Biochemist: The target is an ester cyclase from a Candidatus Rokubacteria bacterium, possibly just one domain. Our binder is a nanobody.

Target: MPESENKALVRRLLEELRDGWHPATIEKYFAPDYQRHLTATSTPLTRDEQRQRAIRLRVAFPDAQATLEDIFAEGDRVAYRLTIRGTHTGEFLGVPAAGRRVAVSFIAIVRIVDGKLVEEWGGLDQPDLIRQMRGSPSAS

Starting nanobody: EVQLQASGGGLVQAGGSLRLSCAASRSLSSLFYMGWYRQAPGKQRELVASIWRSGNLLYPDSVKGRFAISRDNAENTVYLQMNSLKPEDTAVYYCNTLLDDGESFWGQGTQVTVSS

Structure prediction before any mutation:
Amino acid sequence: MPESENKALVRRLLEELRDGWHPATIEKYFAPDYQRHLTATSTPLTRDEQRQRAIRLRVAFPDAQATLEDIFAEGDRVAYRLTIRGTHTGEFLGVPAAGRRVAVSFIAIVRIVDGKLVEEWGGLDQPDLIRQMRGSPSAS
Amino acid sequence: EVQLQASGGGLVQAGGSLRLSCAASRSLSSLFYMGWYRQAPGKQRELVASIWRSGNLLYPDSVKGRFAISRDNAENTVYLQMNSLKPEDTAVYYCNTLLDDGESFWGQGTQVTVSS
């Protein structure tokens, strides 16, 4: 697929995910054998596990919105960078909600085959998210 | 699919009170989360009160003790009681809901203006 078509696909996917991770959207954009690599060594997430992870994030941050900051394509791969902003409203990663606003970086690479995502690397800056959810101790 | 209708905004003097209403198009028991948010011109939208289906509540420090969220299941309506209003509370107020699968819906805003 040409690089411009792959970038357009990712832009449409991000738009469709804005208000939720609907099963029809998952079927439309994600290959059945999709794998997401959260780390270099962990077992990859399946398509359904990625959806459930995204739902847990939305539940913790009901107002979450993503801004597309950068998007690039080379061959069958698209790299993109988001800023995700929201309010910590539900418990997440063992941190009780205190209503703090967060703005966290998300960087990923996706591989696209036959118009569907088959593989993904990267994600949220979790250490920074956890620091923001807990607030700064320097205020003391 | 959920439709939300926020109402009850208006002009009020500092120190006064208002009650906002958010009517939902389906039973509140089918909604996992209801939240009130506000947005002042040039600012980001911010949470002011939330209620989970479980009954758990959250208020940010800026409104804690002054605002109270409640629900009336018979009327499919969530309320925001706003007391001791300050000019800084001036904003468009929105309600939001989530379904169990994280699908999100927003109501149209209602303007609250607090004069000094």

Where is the site?

Structural biologist: Across helices, strands and loops, including the target's Arg58, Val59, Pro62, Asp63 and Thr89. Numbering is sequential along each chain, not an antibody scheme. Every structure and binding outcome here is computed, not measured.

Biochemist: Each mutant is compared with the parent, the best design so far. Binder Asn96, in CDR3, grazes target Pro62. Is complex formation favoured or disfavoured by Asn96Asp?

Structural biologist: Strongly disfavoured, with no reliable pose predicted. A charge may be costly to bury here.

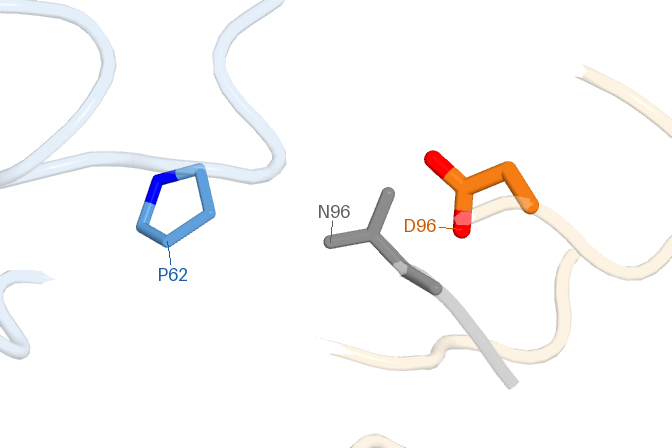
Asn96Asp near target Pro62, with the old side chain gray, the new one orange and target residues blue. In every panel, a dashed line is a polar contact in that particular model; the text follows the consensus of the predictions, so the two can differ.

Biochemist: CDR2's Leu58 rests on target Thr89, Ala97 and Ala98. In CDR3, Leu98 meets target Arg58 and Pro62, and Asp100 brushes Ile55. How would you rate Leu58Arg+Leu98Glu+Asp100Gly?

Structural biologist: It hurts badly: no convincing complex is predicted. Charging two packing leucines is a plausible cause, but the replacements aren't separated.

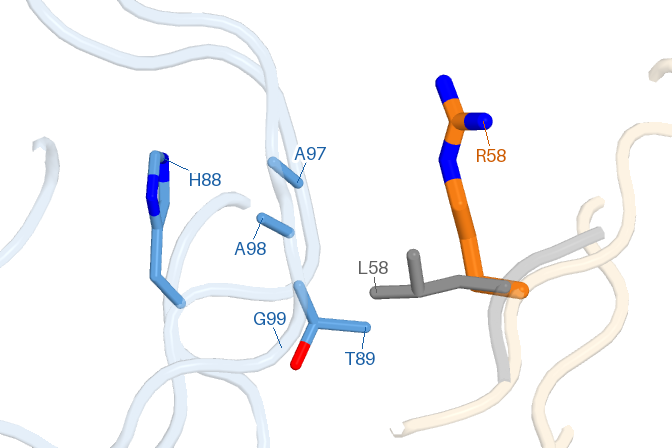
Leu58Arg, overlaid on the parent's pose, by target Thr89, Ala97 and Ala98.

Biochemist: CDR1's Tyr33 lies against target Pro62 and Thr89, and CDR3's Gly102 skims Ile55 and Arg58. Would you expect Tyr33Phe+Leu58Val+Gly102Phe to help engagement?

Structural biologist: No, it should hinder it severely, and the placement becomes uncertain. Shorter reach at 58 or crowding at 102 could each contribute.

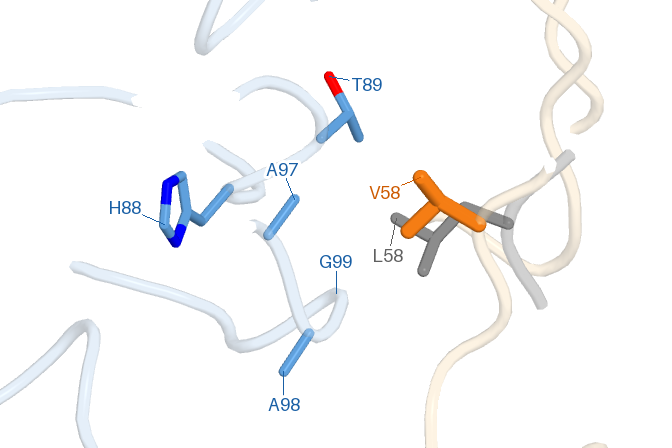
Leu58Val by target Thr89, Ala97 and Ala98.

Biochemist: What does Leu98Phe alone do to affinity, at that contact with target Arg58 and Pro62?

Structural biologist: Lowers it sharply in the prediction, leaving no dependable pose. The ring is hydrophobic but perhaps the wrong size or shape.

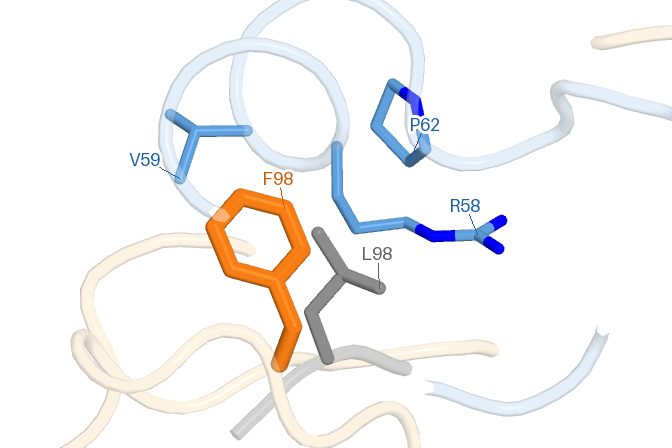
Leu98Phe by target Arg58, Val59 and Pro62.

Biochemist: CDR3's Asp101 only just reaches target Arg51 and Ile55. Does Asp101Trp favour the complex?

Structural biologist: It is heavily disfavoured; the model finds no settled arrangement. Tryptophan may crowd the edge or disturb the loop.

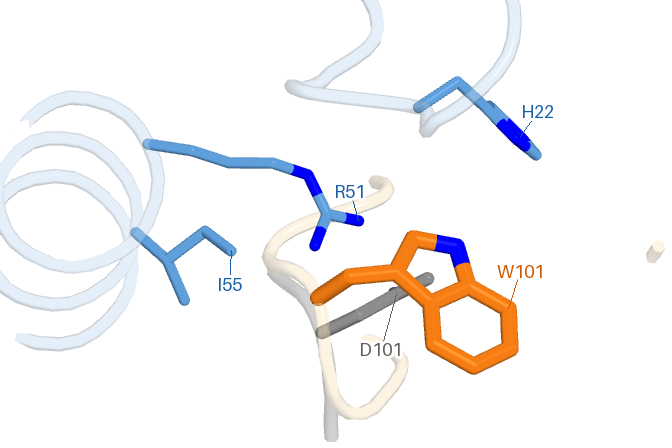
Asp101Trp by target His22, Arg51 and Ile55.

Biochemist: Tyr33Asn replaces the ring against target Pro62 and Thr89. Helps, hurts or neutral?

Structural biologist: Predicted to hurt greatly, with no trustworthy pose. Aromatic faces pack well on proline, and a small amide probably cannot substitute.

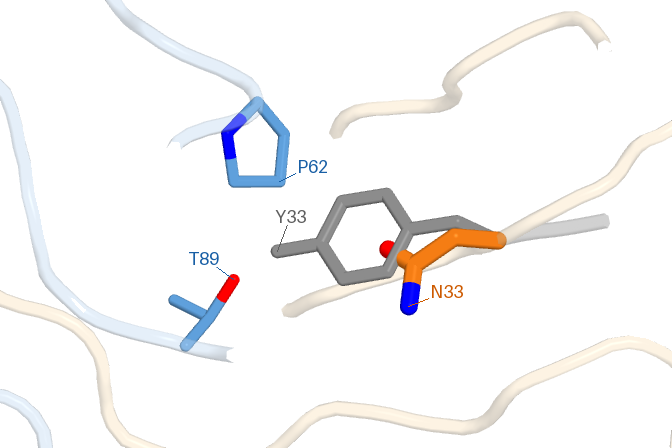
Tyr33Asn by target Pro62 and Thr89.

Biochemist: CDR3's Glu103 makes glancing contact with target Asp19 and His22. Should Glu103Phe help engagement?

Structural biologist: Yes, it should, and this becomes the parent. Phenylalanine packs against target Asp19, Gly20 and His22, probably gaining buried surface while removing an acid near an acid.

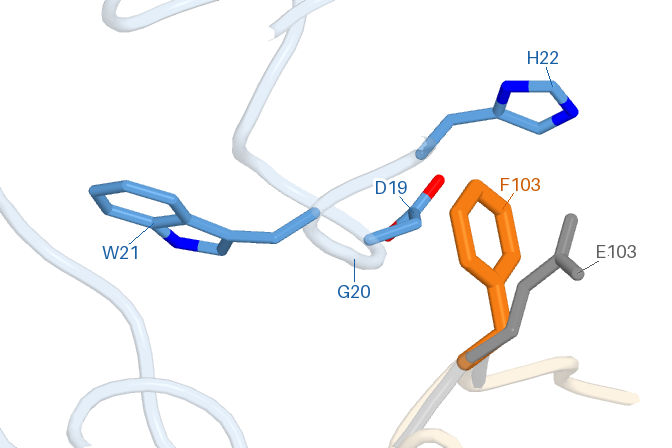
Glu103Phe by target Asp19, Gly20, Trp21 and His22.

Biochemist: CDR1's Phe32 sits on target Val59, Asp100 brushes Ile55, and CDR3's Ser104 hydrogen-bonds to Asp19, backbone to backbone. What does Phe32Pro+Asp100Ser+Ser104Phe do to affinity?

Structural biologist: Predicted affinity plunges, and no clear pose emerges. Proline could distort CDR1, or a ring could crowd position 104; neither is isolated.

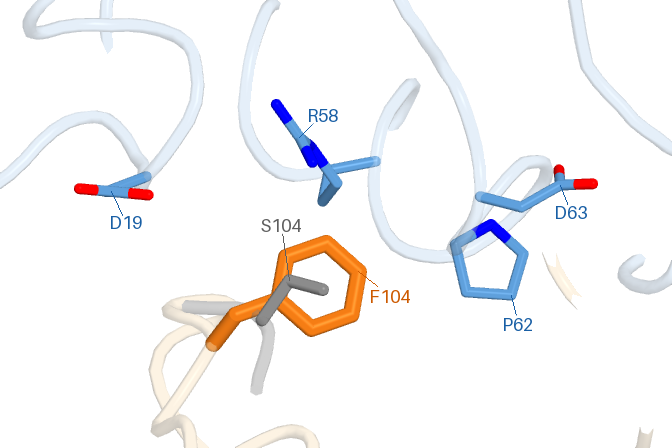
Ser104Phe by target Asp19, Arg58, Pro62 and Asp63.

Biochemist: Back to binder Leu98, against target Arg58 and Pro62. Is the complex favoured by Leu98Gln?

Structural biologist: Strongly disfavoured, with no credible complex modelled. Taken with phenylalanine, this suggests the spot needs both leucine's shape and its nonpolar surface.

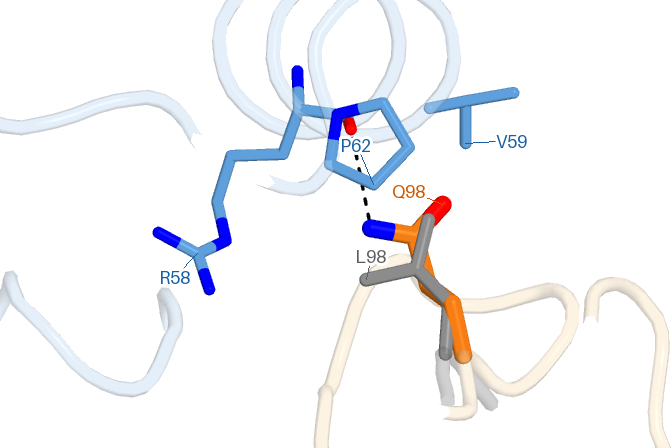
Leu98Gln by target Arg58, Val59 and Pro62.

Biochemist: How would you rate Tyr33Phe by itself, against target Pro62 and Thr89?

Structural biologist: It hurts in the prediction, so the parent stays. Both contacts persist, and a backbone hydrogen bond appears between binder Arg45 and target Arg101. The contacts don't explain the decline.

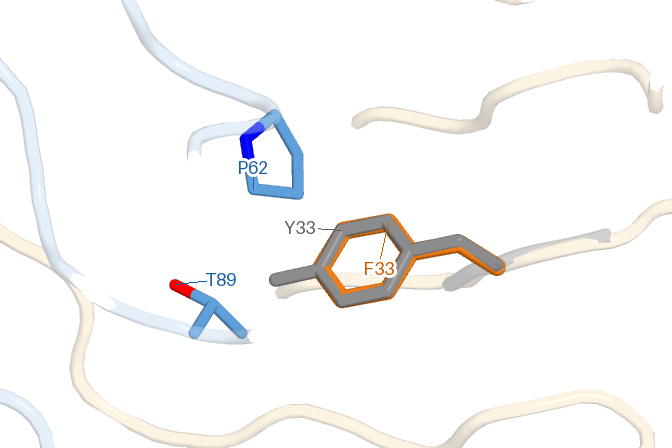
Tyr33Phe by target Pro62 and Thr89.

Biochemist: Binder Asn96 still only grazes target Pro62. Would you expect Asn96Gln to help?

Structural biologist: Yes, it should help, and it joins the parent. Glutamine packs on Pro62 and hydrogen-bonds to its backbone. The extra methylene probably supplies the reach, while the amide donates a bond that aspartate cannot. The link from binder Arg45 to target Arg101 also appears.

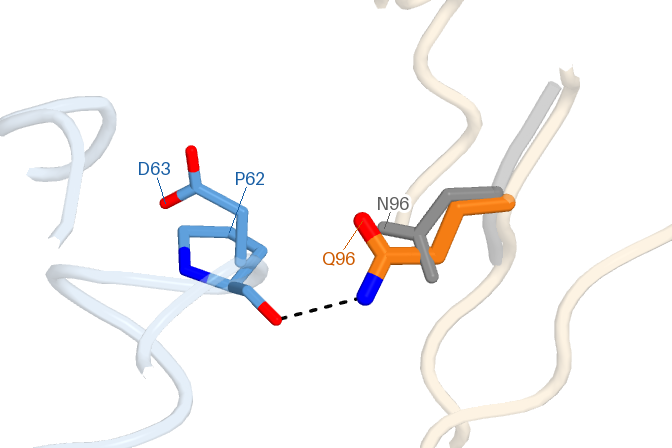
Asn96Gln by target Pro62 and Asp63.

Biochemist: Tyr33 covers target Pro62 and Thr89, Phe103 now contacts the target loop from Asp19 to His22, and Ser104 meets Asp19. What does Tyr33Phe+Phe103Leu+Ser104Arg do to affinity?

Structural biologist: Raises it, as modelled, and all three carry forward. Phe33 keeps the same partners, while Leu103 retains only target Gly20 and His22. Arg104 keeps the backbone bond to target Asp19, adds a salt bridge with it, and hydrogen-bonds to the backbones of Arg18, Pro62 and Ala64. That network may outweigh repulsion from nearby target Arg58, though no replacement earns sole credit.

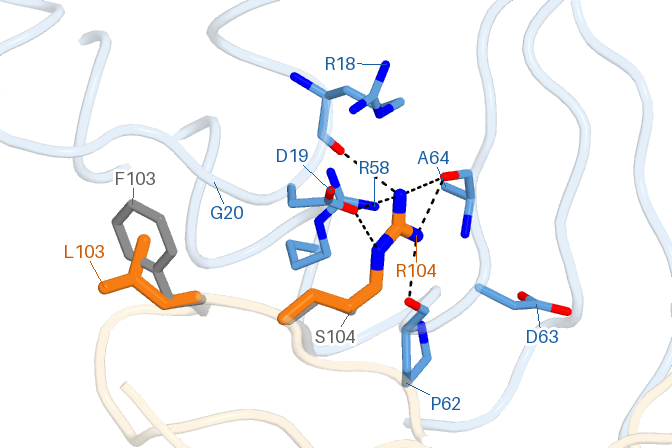
Ser104Arg and Phe103Leu by target Arg18, Asp19, Gly20, Arg58, Pro62 and Ala64.

Biochemist: Binder Leu58 now rests on target Thr89, Ala98 and Gly99. Is the complex favoured or disfavoured by Leu58Ser?

Structural biologist: Strongly disfavoured in the prediction. Serine holds no lasting contact, and binder Gln96 loses its bond to target Pro62. Leucine's nonpolar bulk may steady the wider interface.

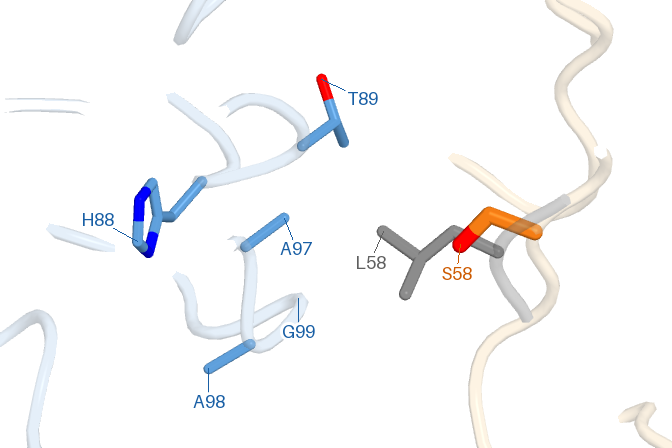
Leu58Ser by target Thr89, Ala98 and Gly99.

Biochemist: Binder Arg104 links target Asp19 with the backbones of Arg18, Pro62 and Ala64. How does Arg104Lys rate?

Structural biologist: Predicted to hurt badly. Lysine keeps the backbone bonds to Asp19 and Ala64, but loses the salt bridge and the bonds to Arg18 and Pro62, and packs against the like-charged target Arg58. Arginine's broad guanidinium group, donating in several directions, seems to matter beyond its charge.

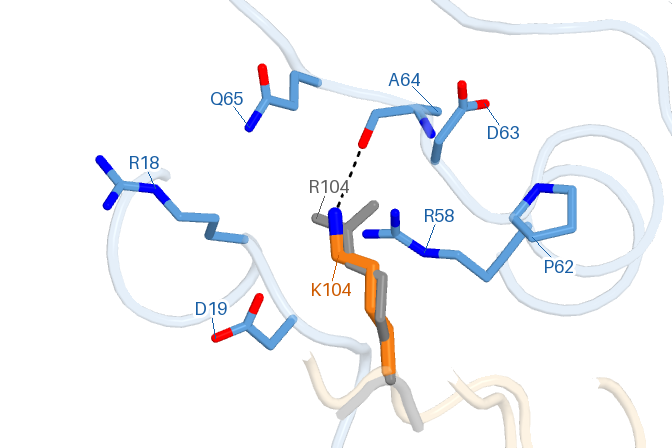
Arg104Lys by target Arg18, Asp19, Arg58, Pro62 and Ala64.

Biochemist: Binder Asp101 remains at the fringe of target Arg51 and Ile55. Should Asp101Asn help engagement?

Structural biologist: No, predicted engagement is about the same, so the parent keeps aspartate. Asparagine makes the same faint contacts, suggesting that tryptophan's problem was bulk rather than lost charge.

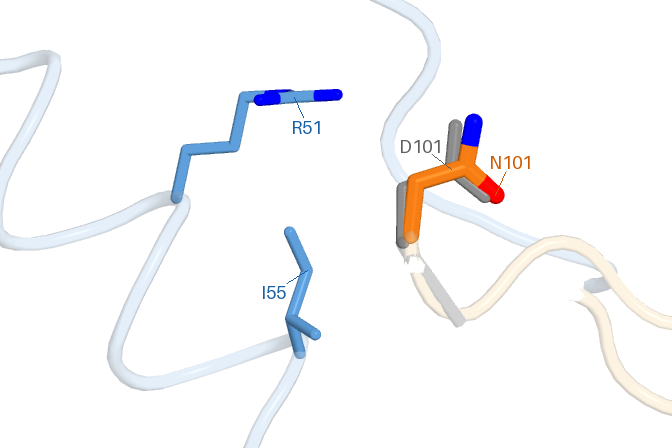
Asp101Asn by target Arg51 and Ile55.

Biochemist: Binder Phe33 lies on target Pro62 and Thr89. What does Phe33Asn do to affinity?

Structural biologist: Lowers it steeply in the model, with no secure pose. Even with Gln96 and Arg104 present, the ring appears necessary.

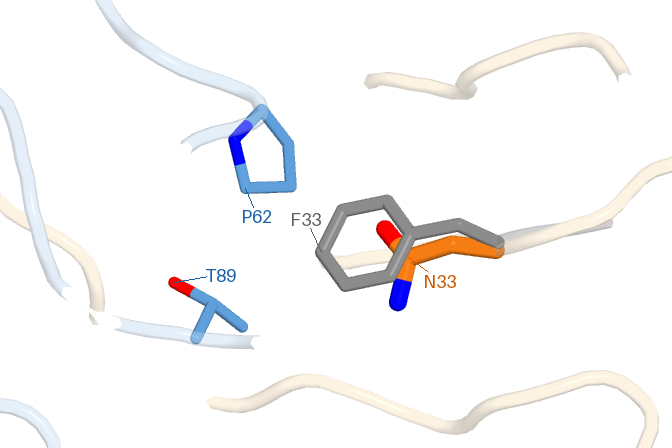
Phe33Asn, overlaid on the parent's pose, by target Pro62 and Thr89.

Biochemist: CDR2's Trp52 covers target Val59, Pro62 and Thr89, and hydrogen-bonds to the Thr89 backbone. Does Trp52Leu favour the complex?

Structural biologist: It is predicted to disfavour it greatly. Leucine makes no stable contact, although binder Leu98 gains one with target Val59. The indole's breadth and its NH donor are probably both missed.

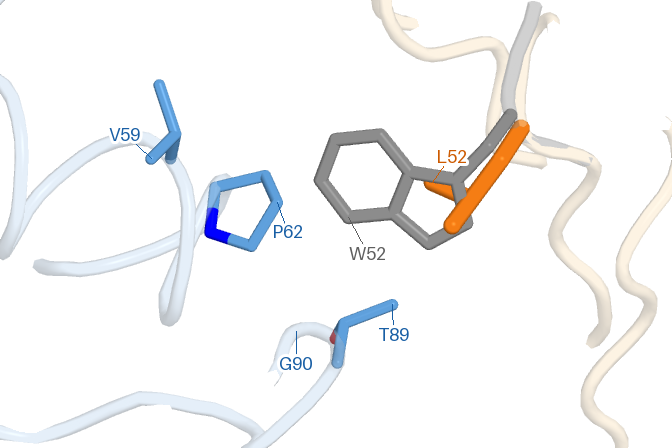
Trp52Leu by target Val59, Pro62, Thr89 and Gly90.

Biochemist: Which design is best overall?

Structural biologist: The one carrying Tyr33Phe+Asn96Gln+Glu103Leu+Ser104Arg relative to the start. It is predicted to bind far better, with a confidently modelled interface.

Final nanobody: EVQLQASGGGLVQAGGSLRLSCAASRSLSSLFFMGWYRQAPGKQRELVASIWRSGNLLYPDSVKGRFAISRDNAENTVYLQMNSLKPEDTAVYYCQTLLDDGLRFWGQGTQVTVSS

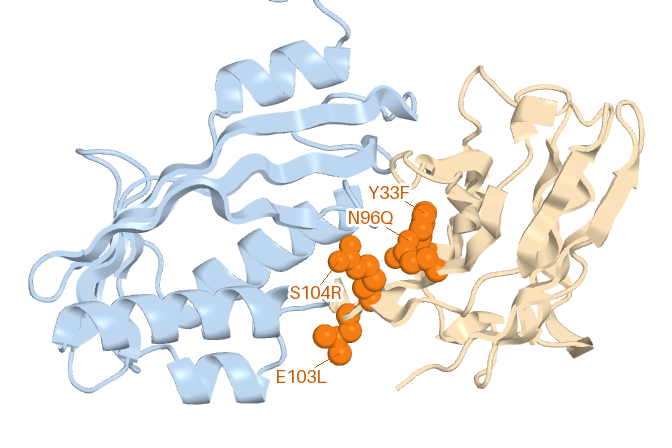
The final complex, with the target pale blue, the binder pale orange and side chains that differ from the start as orange spheres.

Biochemist: So what does this target want from a binder?

Structural biologist: The predictions favour nonpolar packing around target Pro62 and Thr89: an aromatic ring at binder position 33, tryptophan at 52, and leucines at 58 and 98. They also favour donors that reach the target's backbone, namely glutamine at 96 and arginine at 104, which also pairs with target Asp19. Position 103 suits a hydrophobic side chain against target Gly20 and His22. Binder Phe32, Tyr37, Gln44, Leu47 and Trp106 add contacts, but none is tested alone.

The same predictions argue against small or polar replacements at 33, 58 and 98, phenylalanine at 98, leucine at 52, aspartate at 96, lysine at 104, and bulk at 101, where aspartate and asparagine serve about equally.